Mutating a nanobody against a DUF2007 domain-containing protein

A glutamate sits in a loop of our target, a DUF2007 domain-containing protein from Alphaproteobacteria, where all three CDRs of the starting nanobody meet it. Beside it lie hydrophobic side chains and further acidic ones.

Target sequence: MKELIRTNDPVLLSYLVHRLGEVGIEPFQMDMHMSLMEGSLGILPKRIMVVDEDYEDARKILDEVKRGEDG

Starting nanobody: QVQLQESGGGLVQAGGSLRLSCTTSGFTSSIRSISWFRQAPGEEREFVGRINLNNDEPRYADSVKGRFTISRDNAKNTFYLQMNSLKTEDTAVYYCAALLSGKLYLYWGQGTQVTVSS

This is the structural model for those sequences.
Amino acid sequence: MKELIRTNDPVLLSYLVHRLGEVGIEPFQMDMHMSLMEGSLGILPKRIMVVDEDYEDARKILDEVKRGEDG
Amino acid sequence: QVQLQESGGGLVQAGGSLRLSCTTSGFTSSIRSISWFRQAPGEEREFVGRINLNNDEPRYADSVKGRFTISRDNAKNTFYLQMNSLKTEDTAVYYCAALLSGKLYLYWGQGTQVTVSS
Repeated sequence: MKELIRTNDPVLLSYLVHRLGEVGIEPFQMDMHMSLMEGSLGILPKRIMVVDEDYEDARKILDEVKRGEDG
Repeated sequence: QVQLQESGGGLVQAGGSLRLSCTTSGFTSSIRSISWFRQAPGEEREFVGRINLNNDEPRYADSVKGRFTISRDNAKNTFYLQMNSLKTEDTAVYYCAALLSGKLYLYWGQGTQVTVSS
């Protein structure tokens, strides 16, 4: 698996997760040591991961989302 | 309380097979996917495979493709990892994890030890 982005931007994450879902890519946060309350998740940057097979397609979508070219 | 419990770990000779189980309980939201991870001593946790419950499509790490298979029971509360043609490098603690719809967190089980001897 590969790290796609490390961010705490909830608007970017919400839209990115939606766009990835449209093409069947499932992102997830990698944190083995956290017993997290959902309310505390906005404090630290999230490591957003994808499986290796999805990385290149996920990267293209991320780049489009960051540039605002996703239409 | 959300809980996942792994079972079925043990000692097996190289070339052998083992089936792990992951039982889920306490979820108030729909599970979107179930994943298996593993961690060997001194290494970072490694993705093994995932089954997406919306389309039943499995995905596997390259290191286990063709040898490991994820499945689930009819009640959909138990998920399996069938491990065939085991190698010594497959020795690790195996974890199952659930991803709920609309969430990014993985809910982790406690792990089960798999030891592959030559």

Every structure and outcome here is a computed view of the interface, and none comes from the lab. Numbering runs sequentially along each chain, without an antibody scheme.

The glutamate is target E26, met by binder R32, S33, R50 and L99. Binder R59 and K65 pair with the acidic patch at target E53 and D54, while CDR3 and the framework cover hydrophobic residues around target F28. Each mutant is built on the best design so far, which we call the working design, and compared with it.

The first mutant combines R32Y in CDR1 with L99H in CDR3, and its predicted binding is impaired. R32 forms a salt bridge with target E26, and L99 rests against the same glutamate. The mutant cannot be placed reliably, so lost charge and altered packing are only possible causes. We keep the starting design.

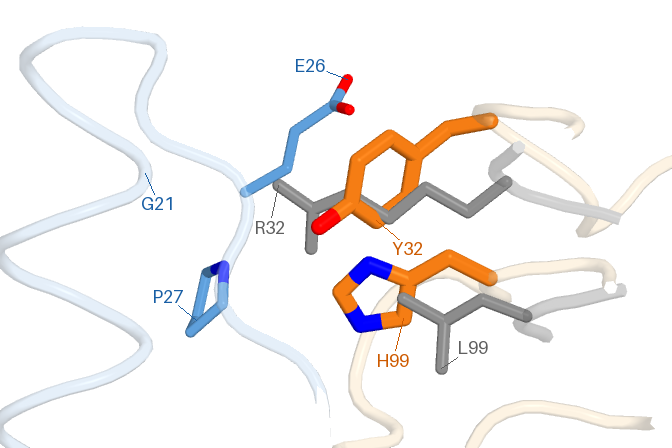
R32Y and L99H near target G21, E26 and P27, with old side chains gray, new ones orange and target residues blue. Here and below, any dashes link polar atoms that lie close in one sampled model; some don't hold up in repeat predictions, and the text doesn't count them.

Following R50N and R59A in CDR2, the modelled complex is less stable. R50 binds both the carboxylate and the backbone of target E26, while R59 pairs with target E53 and D54. No dependable structure emerges, but short, neutral replacements cannot make those salt bridges. Both mutations are dropped.

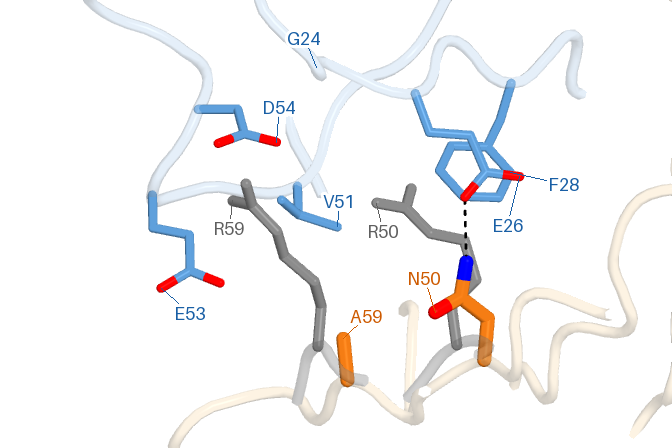
R50N and R59A with target E26, E53 and D54.

With N55S in CDR2 and Y105H in CDR3, the nanobody is predicted to bind more strongly. Position 55 has no lasting contact before or after. Y105 lies against target Q29, whereas the smaller histidine just grazes target D31. These contacts do not explain the gain or assign it to either mutation. Both enter the working design.

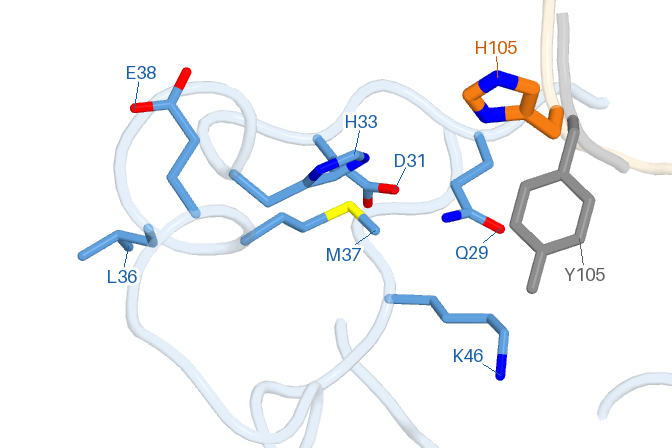
Y105H with target Q29, D31 and H33.

After N52S in CDR2, computed affinity is about the same. The asparagine makes no consistent contact, and the serine only brushes target E26, apparently too lightly to matter. The working design stays as it is.

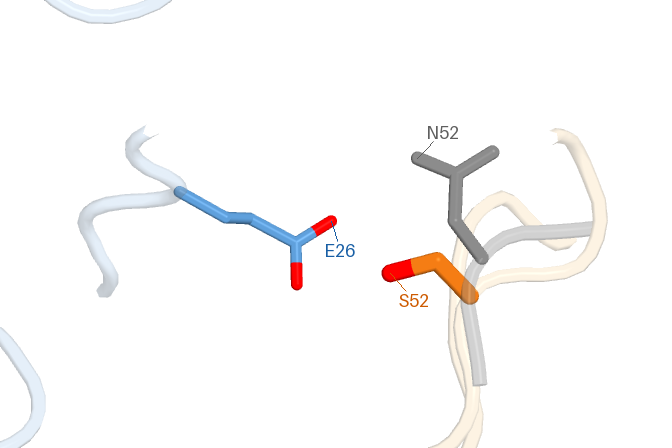
N52S beside target E26.

For the D56G mutant, also in CDR2, predicted binding is essentially unchanged. Neither residue engages the target, which may be why removing a negative charge brings no benefit even against an acidic site. We leave it out.

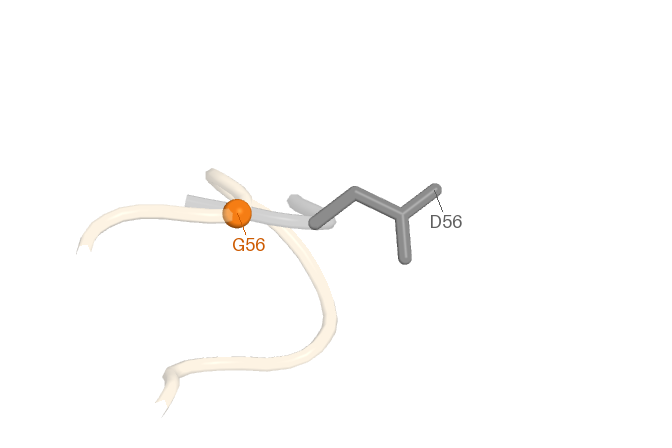
D56G, with no target residue near enough to draw.

Following L104T and H105P in CDR3, the modelled complex is far less stable. L104 nestles against target V17, P27 and F28 and shares a backbone hydrogen bond with target Q29, while H105 skims target D31. The mutant's placement is uncertain. Threonine adds polarity at a hydrophobic spot and proline constrains the neighbouring backbone, so either could be responsible. Neither is kept.

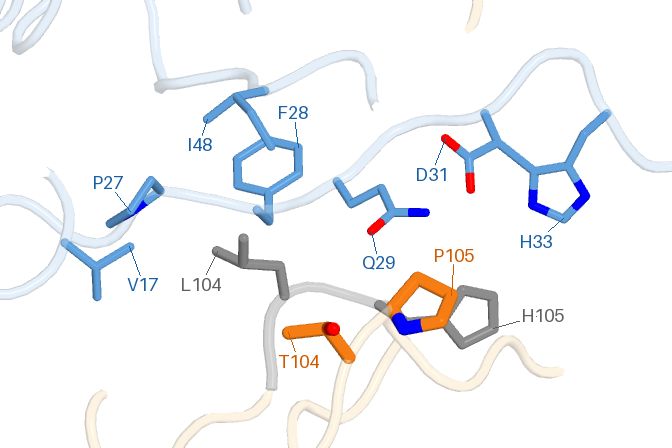
L104T and H105P laid onto the earlier pose, with target V17, P27, F28 and Q29.

With R32L in CDR1 and R59E in CDR2, the nanobody is expected to bind far more weakly. The arginines pair with target E26 and D54, respectively. Leucine has no charge to offer, and glutamate probably repels the acidic patch, although there is no trustworthy structure to confirm it. Both arginines stay.

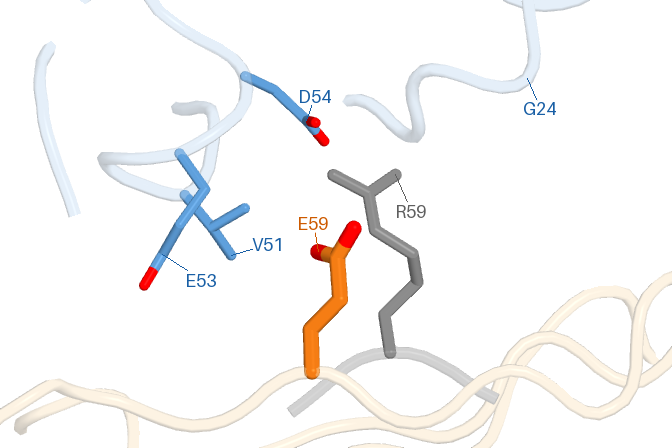
R59E with target V51, E53 and D54.

After N52S together with P58T in CDR2, computed affinity increases. S52 now hydrogen-bonds to target E26, which the asparagine did not engage, while position 58 makes no steady contact in either form. Since N52S alone was neutral, replacing the rigid proline may let the loop bring the serine hydroxyl into reach. The pair joins the working design.

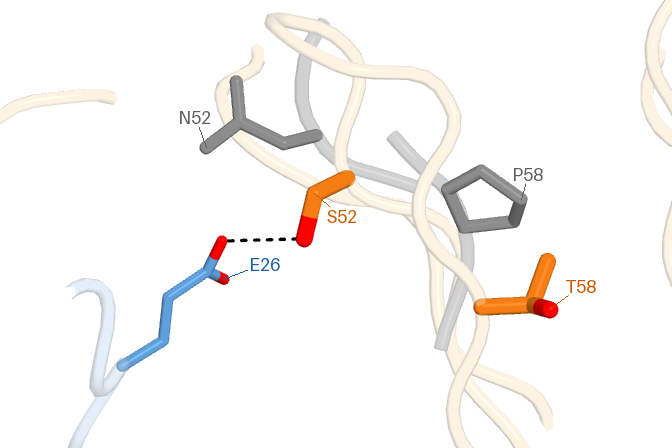
N52S and P58T with target E26.

For the L104V mutant in CDR3, predicted binding is improved. Valine keeps the backbone bond to target Q29 and the packing against target P27 and F28. It gives up target V17 but settles against L13, Q29 and I48. A compact, nonpolar side chain that favors an extended backbone seems to fit well here. This mutation earns the credit alone and is carried forward.

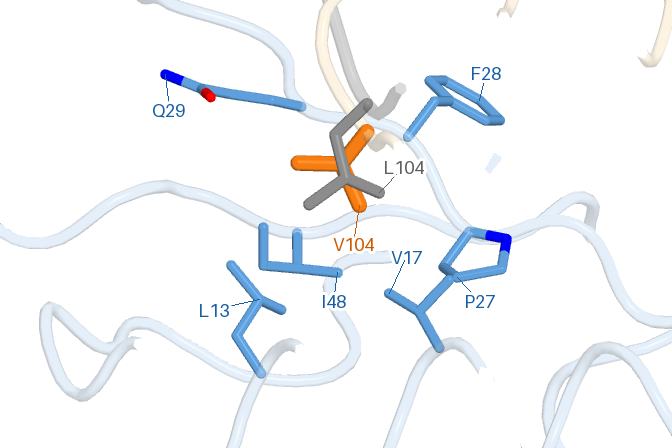
L104V among target L13, V17, P27, F28, Q29 and I48.

Following L99F and V104K in CDR3, the modelled complex is much less stable. L99 lightly touches target E26, P27 and F28, and V104 occupies the hydrophobic patch just described. The new contacts cannot be read reliably, but lysine would put a charge among nonpolar groups, and phenylalanine may crowd its surroundings. We discard both.

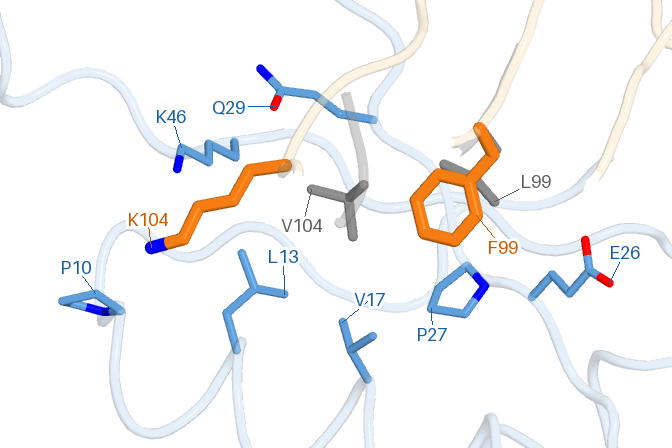
L99F and V104K laid onto the earlier pose, with target L13, V17, E26 and P27.

With S33D in CDR1 and L106H in CDR3, the nanobody is predicted to bind much more weakly. S33 hydrogen-bonds to target E26, and L106 leans on target F28. No convincing arrangement is found. Aspartate would set one carboxylate against another, while histidine would give the aromatic ring a more polar partner. Neither is adopted.

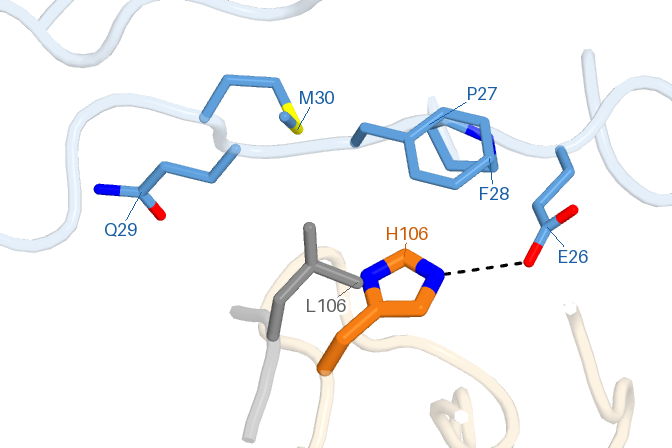
L106H with target P27, F28 and M30.

After S33D is paired with R50K in CDR2, computed affinity falls sharply. Both original residues hold target E26, and the mutant has no well-defined binding mode. Lysine keeps the positive charge but lacks arginine's broad hydrogen-bonding group. The recurring aspartate is suspect, though its effect is not isolated. The working design stands.

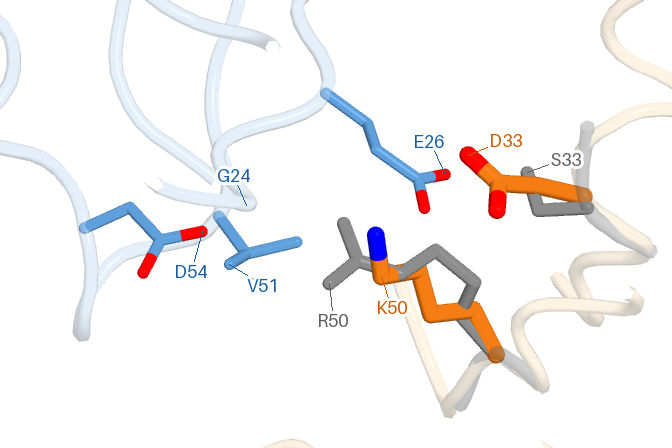
S33D and R50K laid onto the earlier pose, with target G24, E26 and D54.

For the mutant with R50Q in CDR2 and G102M in CDR3, predicted binding is severely impaired. Glutamine still rests on target E26 but loses the salt bridge. G102 grazed target V17, whereas methionine lies against target H18. Elsewhere, binder V104 loses target L13, while binder R32, R59 and L99 gain contacts with the target's P27 backbone, D54 and F28, respectively. These additions apparently cannot offset the lost charge pair, though methionine may carry its own cost. We keep neither mutation.

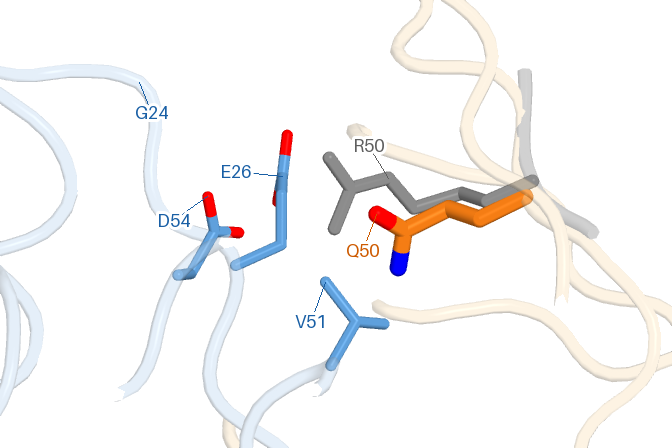
R50Q with target G24, E26, V51 and D54.

Following R32N in CDR1 and D56G in CDR2, the modelled complex is about equally stable. Asparagine replaces the salt bridge and packing at target E26 with a hydrogen bond, and position 56 remains out of steady contact. A neutral donor therefore seems adequate at position 32 in this setting. With no gain, the working design is unchanged.

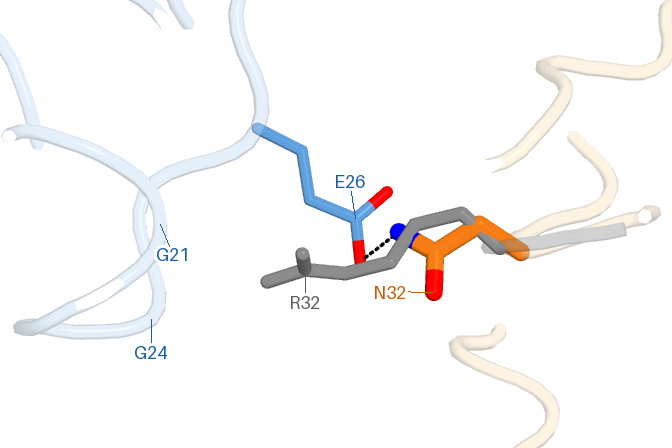
R32N with target G21, G24 and E26.

With R32N and R50S, the nanobody is expected to bind far more weakly. Both arginines that pair with target E26 are gone, and the mutant cannot be positioned with confidence. Because R32N was tolerated in the previous mutant, suspicion falls on R50S or on the combined loss of charge. We set this mutant aside.

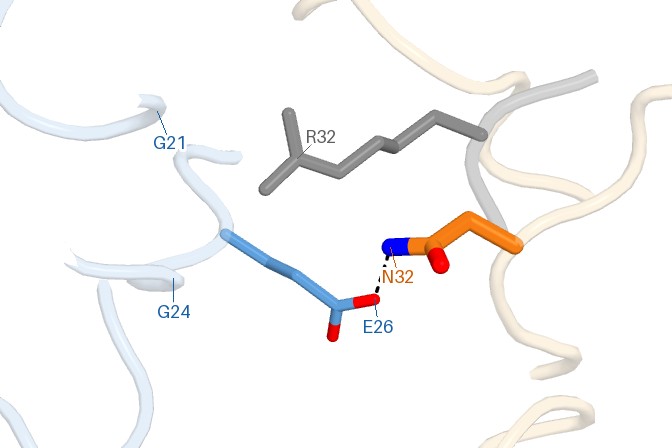
R32N near target G21, G24 and E26.

After R32N is combined with G102D in CDR3, computed affinity drops steeply. R32 pairs with target E26 and G102 lies at the edge of target V17, but the mutant's contacts are uncertain. Aspartate may be unwelcome beside that nonpolar residue, or the loop may need glycine's small size and flexibility, which would also fit the G102M result. Neither mutation is retained.

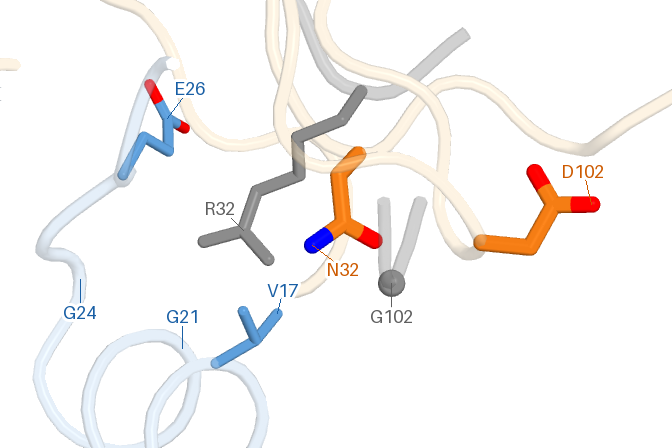
R32N and G102D with target V17, G21 and E26.

For the mutant with R59Y in CDR2 and V104H in CDR3, predicted binding is greatly impaired. Tyrosine cannot reproduce the salt bridge to target D54, and histidine is bulkier and more polar than the valine lying against target L13, F28 and I48. Without a reliable structure, either explanation remains open. Both mutations are dropped.

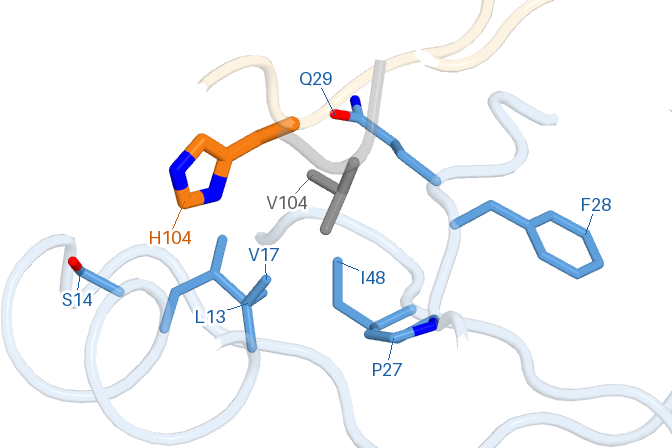
V104H laid onto the earlier pose, with target L13, V17, F28 and I48.

The best design overall carries N52S, N55S, P58T, L104V and Y105H. It is predicted to bind far better than the starting nanobody, with moderate confidence in its modelled interface.

Final nanobody: QVQLQESGGGLVQAGGSLRLSCTTSGFTSSIRSISWFRQAPGEEREFVGRISLNSDETRYADSVKGRFTISRDNAKNTFYLQMNSLKTEDTAVYYCAALLSGKVHLYWGQGTQVTVSS

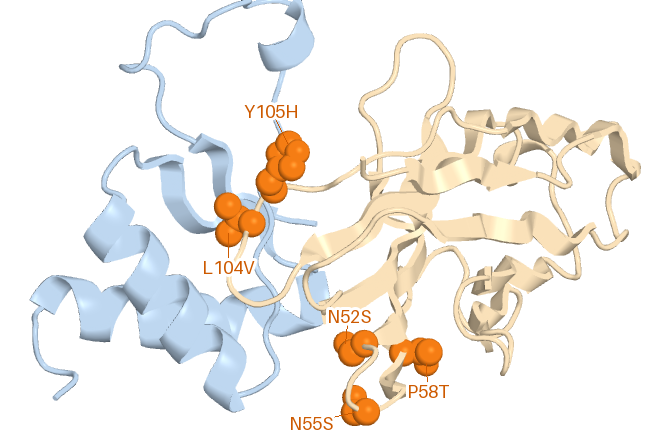
The whole final complex, with the target pale blue, the binder pale orange and side chains that differ from the start as orange spheres.

The predictions favor a binder that surrounds target E26 with positive charge and hydrogen-bond donors: arginine at binder position 50, serines at 33 and 52, and arginine at 32, where asparagine can sometimes substitute. They also favor basic side chains opposite the acidic patch, with binder R59 meeting target D54 and the unmutated K65 meeting target E53.

On the hydrophobic surface, they favor a compact nonpolar residue at binder position 104, with valine the best of those tried and its backbone bonded to target Q29. Binder L106 covers target F28, and the framework's F37, F47 and W108, never varied here, cover target M1, F28, M30 and V51 between them. Binder S55, T58 and H105 are worth keeping, although each is supported only as part of a pair.

The things to avoid, inferred from double mutants, are acidic side chains facing target E26 or D54, loss of binder R50, polar or charged residues at binder positions 104 and 106, proline at 105, aromatic rings at 99 and replacement of the glycine at 102.